# Shaping a minibinder for a Paenibacillus carrier domain

How can a small protein cover a hydrophobic patch while accommodating the acidic and basic side chains around it? That is the problem posed by this site on a carrier domain-containing protein from Paenibacillus.

Target sequence: MTNSTDQALFQTVREAVVTVMKRNVELNENTKLSDEGLDSITTVRLLVQLEKKLSIQFREEDLTLDNFVTISSIMAMLGKYGVTA

Starting 92-residue minibinder: SEDRLDELLSKLLYDFGDIAKKTRALFKLFRYARNEEDQRKAAKVLKRIVRKAEELLEEAEEEEDIEEILEELAEEVEEIIEEEEIKELLAQ

Predicted complex (target, then binder):
Amino acid sequence: MTNSTDQALFQTVREAVVTVMKRNVELNENTKLSDEGLDSITTVRLLVQLEKKLSIQFREEDLTLDNFVTISSIMAMLGKYGVTA
Amino acid sequence: SEDRLDELLSKLLYDFGDIAKKTRALFKLFRYARNEEDQRKAAKVLKRIVRKAEELLEEAEEEEDIEEILEELAEEVEEIIEEEEIKELLAQ
Repeated sequence: MTNSTDQALFQTVREAVVTVMKRNVELNENTKLSDEGLDSITTVRLLVQLEKKLSIQFREEDLTLDNFVTISSIMAMLGKYGVTA
Repeated sequence: SEDRLDELLSKLLYDFGDIAKKTRALFKLFRYARNEEDQRKAAKVLKRIVRKAEELLEEAEEEEDIEEILEELAEEVEEIIEEEEIKELLAQ
């Protein structure tokens, strides 16, 4: 269950990242997203897309670039919001 | 769609004018702020701007010219910047 939920969340986050970057880049959960082109503009688009897809609102304290280094770091942050997919 | 959102945000950032300059400054502040408090403030404002752009696109009819939506968005961005009182951080 947890593995299936984590895999679904990974795919949701990965798809959001690919969408905002407009590049079909193969990403694993440890890929450093800034190396692949995620910048401040695409980070903000990503967080808005994730809020919409997951029906959450990010708290201001989470709005730092350090939380968006990898898909793994994004997923860890999303855990604070109780998100399962 | 994401294509329309990307087009709208690109026009907001790169059309000439005060709003475009302020919006670019917000993204620069988010990326390069020396402390997390300023970074978070910029991100909060930018999040509101992007959400408003999405709302305007969702409310618009498909035929509506993106330049008309851009004019609405620019007005909303000015209001958001005033409400959040972030002008001093934009160094002007």

The structures here are computed rather than measured, so read every binding effect as a prediction. Each design mutates the binder's running best and replaces it only if it improves on it.

## Helix 3 and the target's acidic edge

Does binding rise after R40M+R51N? Binder R40 lies against target E60, E61 and T64 and hydrogen-bonds to the E61 backbone, while binder R51 touches target V48 and pairs with E51.

Result: No, predicted binding falls sharply. Both replacements keep their packing, but the hydrogen bond and salt bridge disappear, as does binder K47's bond to the target F58 backbone. These polar losses may be responsible, though neither mutation is isolated.

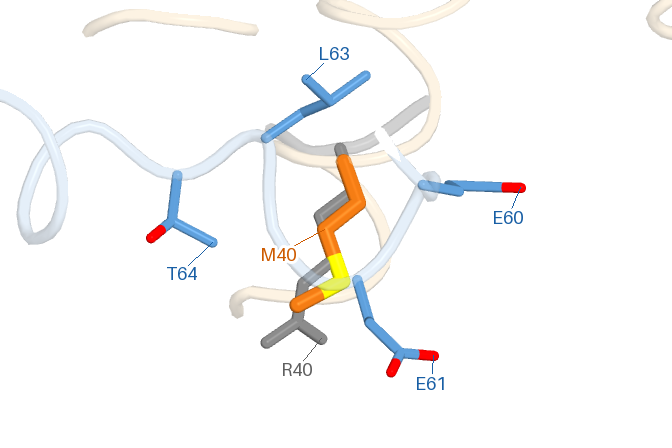
R40M beside target E60, E61 and T64, with the old side chain gray, the new one orange and target residues blue. Each close-up shows one of several predicted models, with close polar atoms joined by dashes; the text follows the consensus of the predictions, so the two can differ.

Is K47S a favorable change? Binder K47 rests on target L47, forms a salt bridge with E51 and hydrogen-bonds to the F58 backbone.

Result: No, it is modelled as strongly unfavorable. Serine only grazes target V44, L47 and V48, and is probably too short to fill the space.

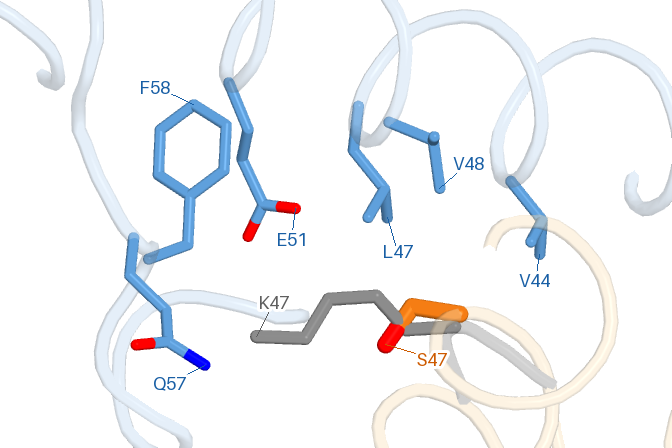
K47S with target L47, E51 and F58.

Should Y14F+R51K go into affinity maturation? Binder Y14 has no steady target contact, while R51 meets target V48 and E51.

Result: Optional; predicted binding seems unaffected. F14 stays off the target, K51 keeps the packing and salt bridge, and binder E36 gains contact with target T64. Either positive side chain appears to serve at 51.

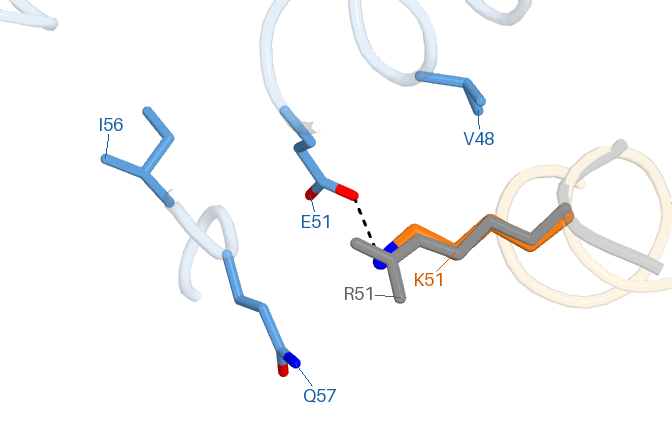
R51K with target V48 and E51.

Which direction does binding move with K47M, which replaces the lysine touching target L47, E51 and F58?

Result: Nowhere; computed binding stays about flat. Methionine gives up the polar bonds but lies against target L47, V48, E51 and L63. Broader hydrophobic contact plausibly compensates.

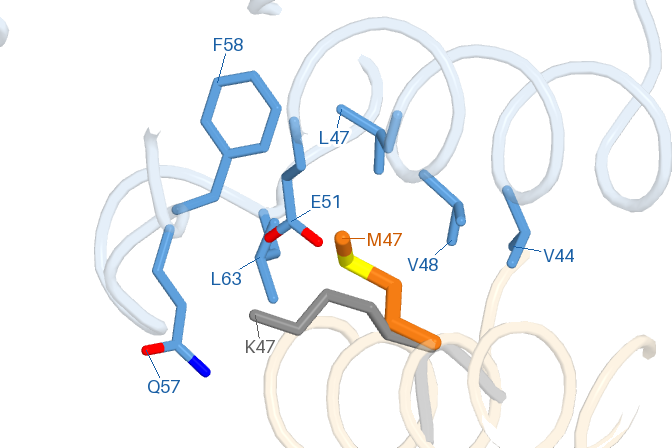
K47M with target L47, V48, E51 and L63.

## Around the hydrophobic patch

Does F27Y+L46K strengthen binding? Binder F27 covers target S40, I41 and V44, and binder L46 also touches V44.

Result: No, predicted binding gets much weaker, and the binder cannot be placed reliably. Burying a hydroxyl and a charge on this nonpolar surface may be costly, but their separate effects are unknown.

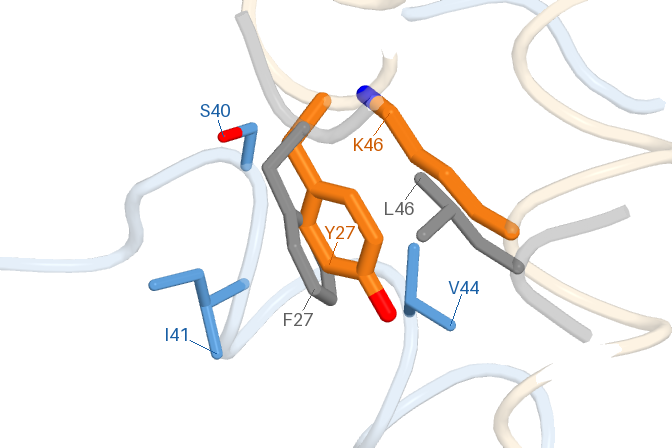
F27Y+L46K with target S40, I41 and V44.

Does binding rise after A43G, which removes the methyl group resting on target L63?

Result: No, it stays roughly level in the model. Glycine hardly reaches L63, while binder R31 gains contact with target L65. The methyl seems dispensable.

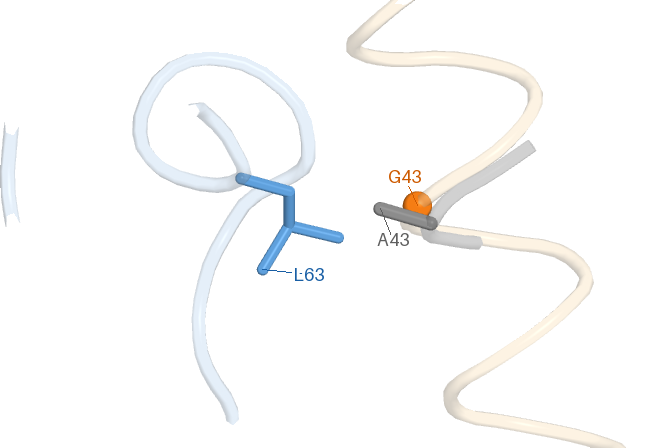
A43G beside target L63.

Is L46F+R51E favorable? Binder L46 sits on target V44, and R51 contacts target V48 and pairs with E51.

Result: No, it is predicted to be very unfavorable, with no dependable bound arrangement. The ring might crowd target V44, and the new glutamate might repel target E51. Either could explain the loss.

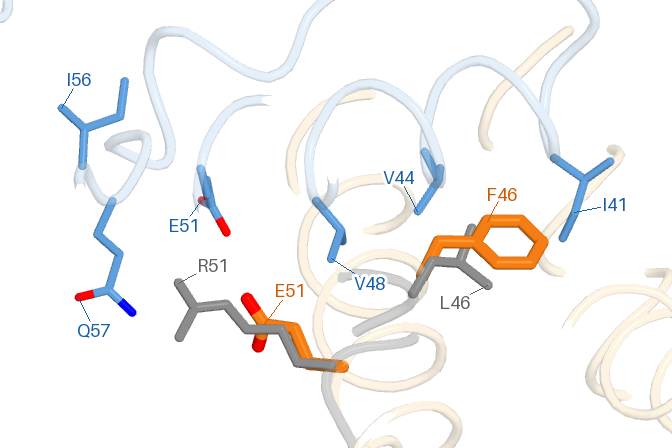
L46F+R51E with target V44, V48 and E51.

Is E54M worth taking forward? Binder E54 only brushes target V48 and K52.

Result: Optional; expected affinity is about the same. Methionine settles against both residues, but this added contact brings no evident benefit.

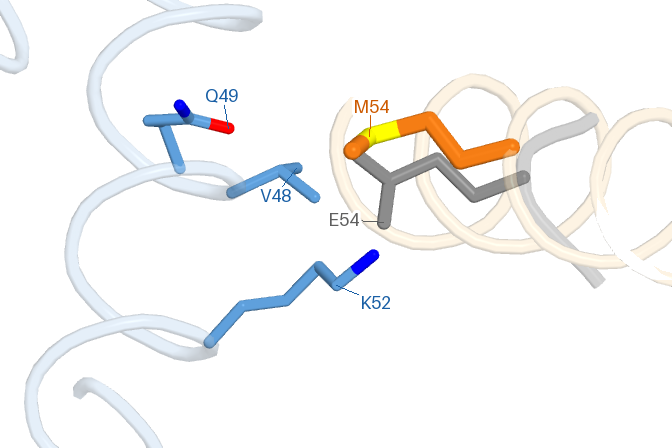
E54M with target V48 and K52.

Which way does binding move with A43Y, at the alanine facing target L63?

Result: Steeply downward in the prediction. Tyrosine reaches target V44, L47 and L63, but binder R40 loses target T64 and binder K47 loses its bond to the target F58 backbone. Since glycine is tolerated, the ring probably displaces its neighbors in a tight space.

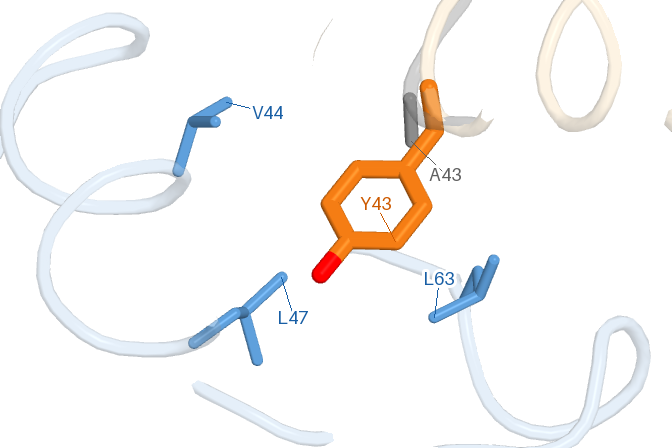
A43Y with target V44, L47 and L63.

Does Q39E+K47W strengthen binding? Binder Q39 touches target T64 and hydrogen-bonds to the L65 backbone, while K47 engages target L47, E51 and F58.

Result: No, modelled binding is far weaker. E39 keeps its contacts and adds a hydrogen bond to target T64, which binder R40 no longer touches. W47 meets target L63 and hydrogen-bonds to E51, but loses the salt bridge and the L47 and F58 contacts. Its bulk is a plausible cause, although Q39E may contribute.

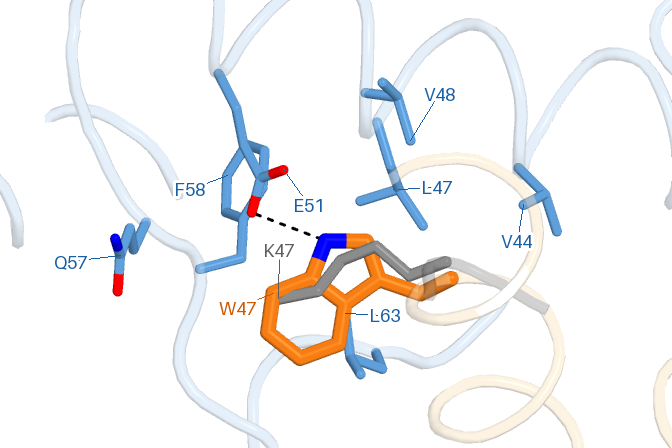
K47W with target E51, F58 and L63.

## Helix 1 and the start of helix 3

Does binding rise after L9G+Y14H? Binder L9 leans on target R45, and Y14 has no lasting target partner.

Result: No, predicted binding falls. Neither new residue holds a target contact, and binder E2 leaves target T19. Glycine may both remove useful packing and loosen helix 1, though its effect is not isolated.

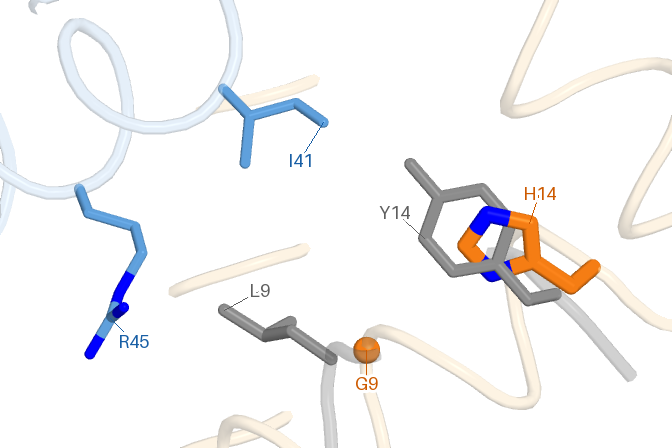
L9G+Y14H with target I41 and R45.

Would D3S+Q39F be a favorable change? Binder D3 forms a salt bridge with target K22, and Q39 holds target T64 and the L65 backbone.

Result: No, it is computed to be strongly unfavorable. S3 scarcely reaches K22, and F39 lies on target L63, T64 and L65 without the hydrogen bond. Binder F30 and R40 also lose target L65 and T64, respectively. Either lost polar bond could matter.

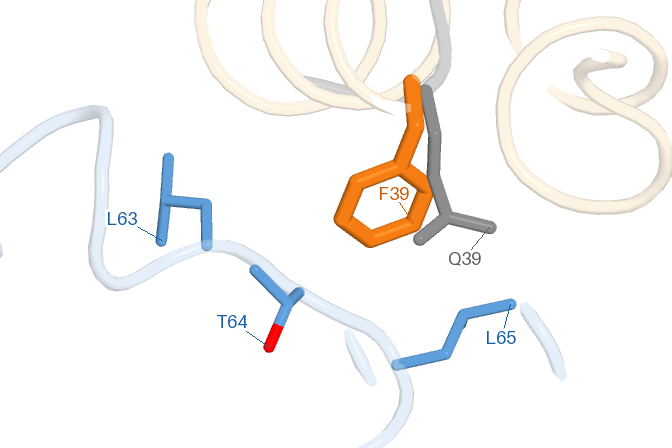
Q39F with target L63, T64 and L65.

Should L13E+R40G go forward? Binder L13 touches target I41, and R40 spans target E60, E61 and T64.

Result: Optional; predicted binding hardly changes. Both new residues make only glancing contact. Binder E36 and K47 gain target T64 and V48, respectively, while binder F27 loses target V44. The old side chains may be dispensable, or opposing effects may cancel.

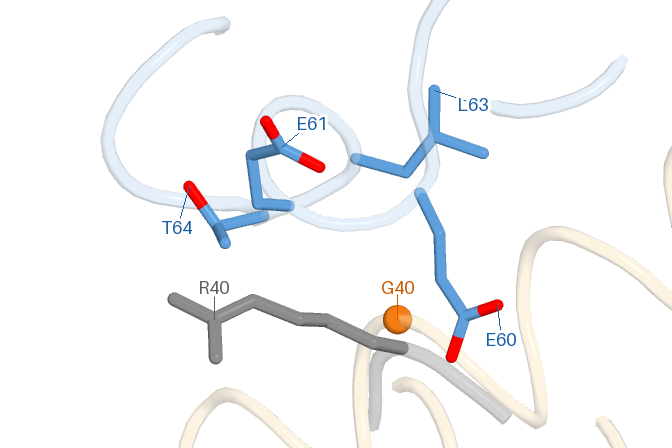
R40G with target E60, E61 and T64.

Where does binding go with R40S, replacing that same arginine on target E60, E61 and T64?

Result: Upward in the model, and this design becomes the running best. Serine touches target E60 and hydrogen-bonds to its backbone, while binder E36 and Q39 gain packing on target T64 and L65, respectively. A small polar residue may let this end of the helix seat better.

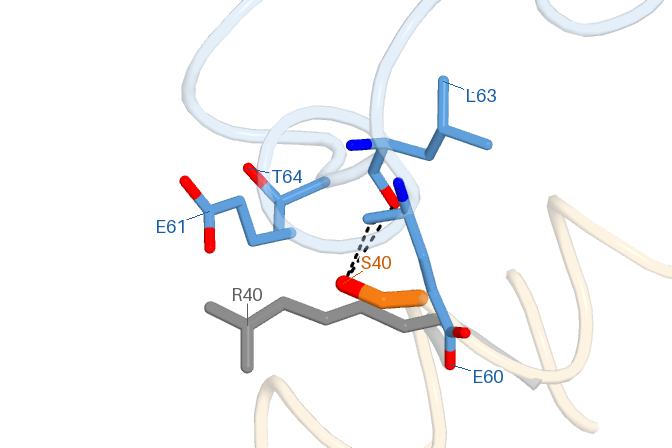
R40S with target E60, L63 and T64.

## The middle of helix 3

Does K47F strengthen binding? In the running best, binder K47 lies against target E51 and forms a salt bridge with it.

Result: No, predicted binding weakens greatly. Phenylalanine touches target L47, V48 and E51, but the salt bridge goes, binder F27 and F30 lose target V44, and binder R51 loses target V48. The rigid ring probably disturbs the surrounding fit.

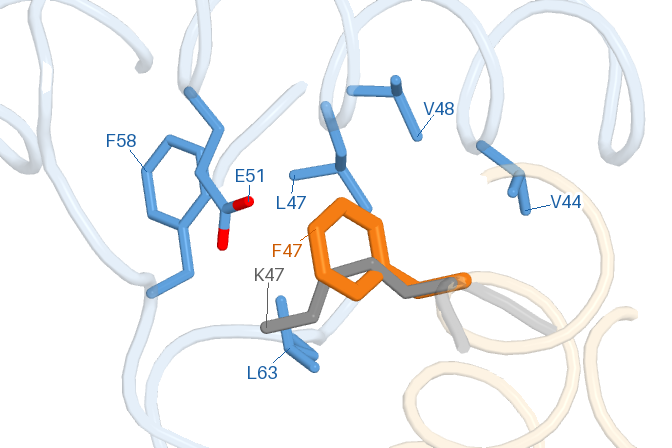
K47F with target V44, L47, V48 and E51.

Does binding rise when K47M replaces this partner of target E51, now with R40S present?

Result: No, computed binding again stays flat. Methionine contacts target L47, V48, E51 and L63, and binder K41 gains target E60. Length and flexibility appear to matter more than charge here.

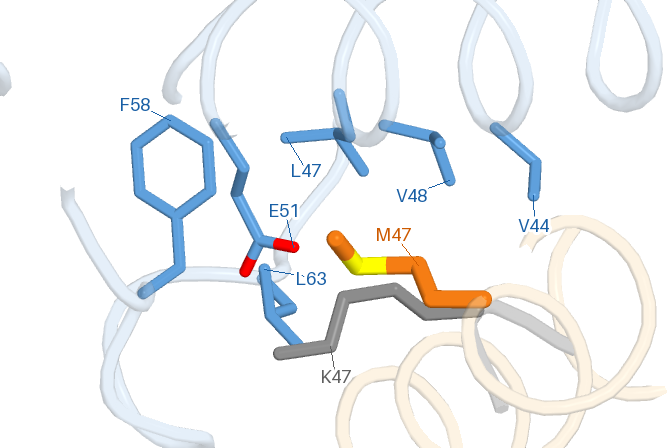
K47M with target L47, V48, E51 and L63.

## The rim and outer surface

Is E67D favorable, at a helix 4 position with no steady target contact?

Result: It is predicted to be neutral. Aspartate also stays clear of the target, and presumably changes little because it keeps the charge.

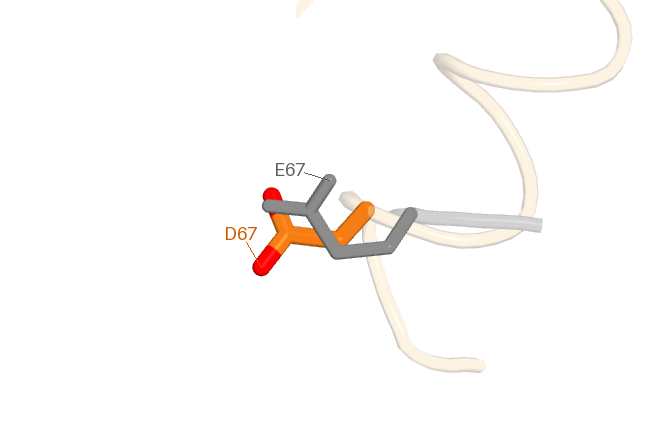
E67D, with no target residue close enough to draw.

Should R31E+E36K go into affinity maturation? Binder R31 skims target S40 and L65, while E36 touches target T64 and sits near the likewise negative D66.

Result: Yes; it boosts predicted binding and becomes the running best. E31 rests on target S40, and K36 keeps target T64 while forming a salt bridge with D66. Turning repulsion into attraction is a likely reason, but neither mutation is tested alone.

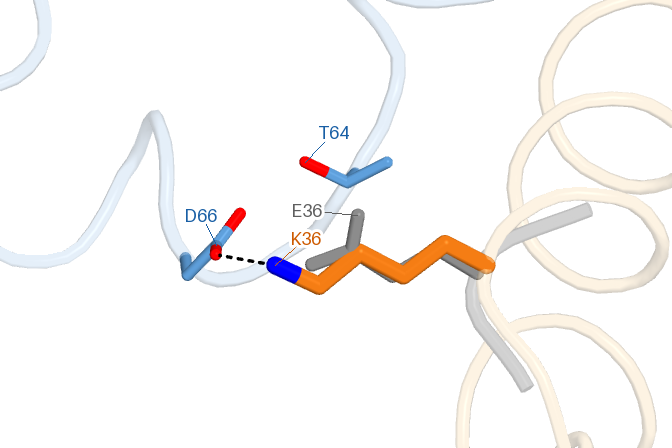
E36K with target T64 and D66.

Which direction does binding move with T23V+E62P? Binder T23, in helix 2, and E62, in a loop, make no consistent target contact.

Result: Nowhere; modelled binding is about unchanged. Binder E2 gains packing on target K22, but both new residues stay off the interface, which probably explains the tolerance.

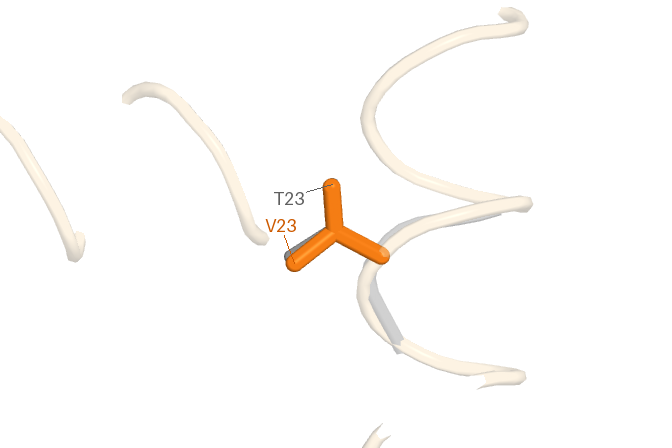
T23V, with no target residue near enough to show.

## The whole interface

The overall best design carries R31E+E36K+R40S. It is predicted to bind far better than the start, with a confidently modelled interface.

Final sequence: SEDRLDELLSKLLYDFGDIAKKTRALFKLFEYARNKEDQSKAAKVLKRIVRKAEELLEEAEEEEDIEEILEELAEEVEEIIEEEEIKELLAQ

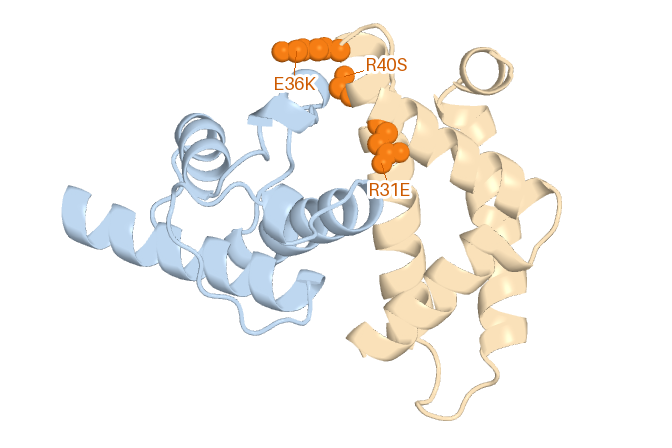
The final complex, with the target pale blue, the binder pale orange and side chains that differ from the start as orange spheres.

What does this target want from a binder? The predictions favor a nonpolar center, with binder F27, F30, L46 and V50 covering the patch around target V44. Position 43 is best kept small, while 47 suits a long, flexible lysine or methionine.

Around that center, they favor complementary charges: binder E2, D3 and D6 toward target K22 and R45, binder K44 toward target E60, and arginine or lysine at 51 toward target E51. Along target E60 to D66, they favor serine at binder position 40, a backbone hydrogen bond from 39, and lysine at 36, introduced together with glutamate at 31.

The predictions argue most directly against tyrosine at 43 and serine or phenylalanine at 47. Paired mutations also warn, less specifically, against added polarity at 27 and 46, aromatic rings at 39 and 46, glycine at 9, and loss of the positive charge at 51.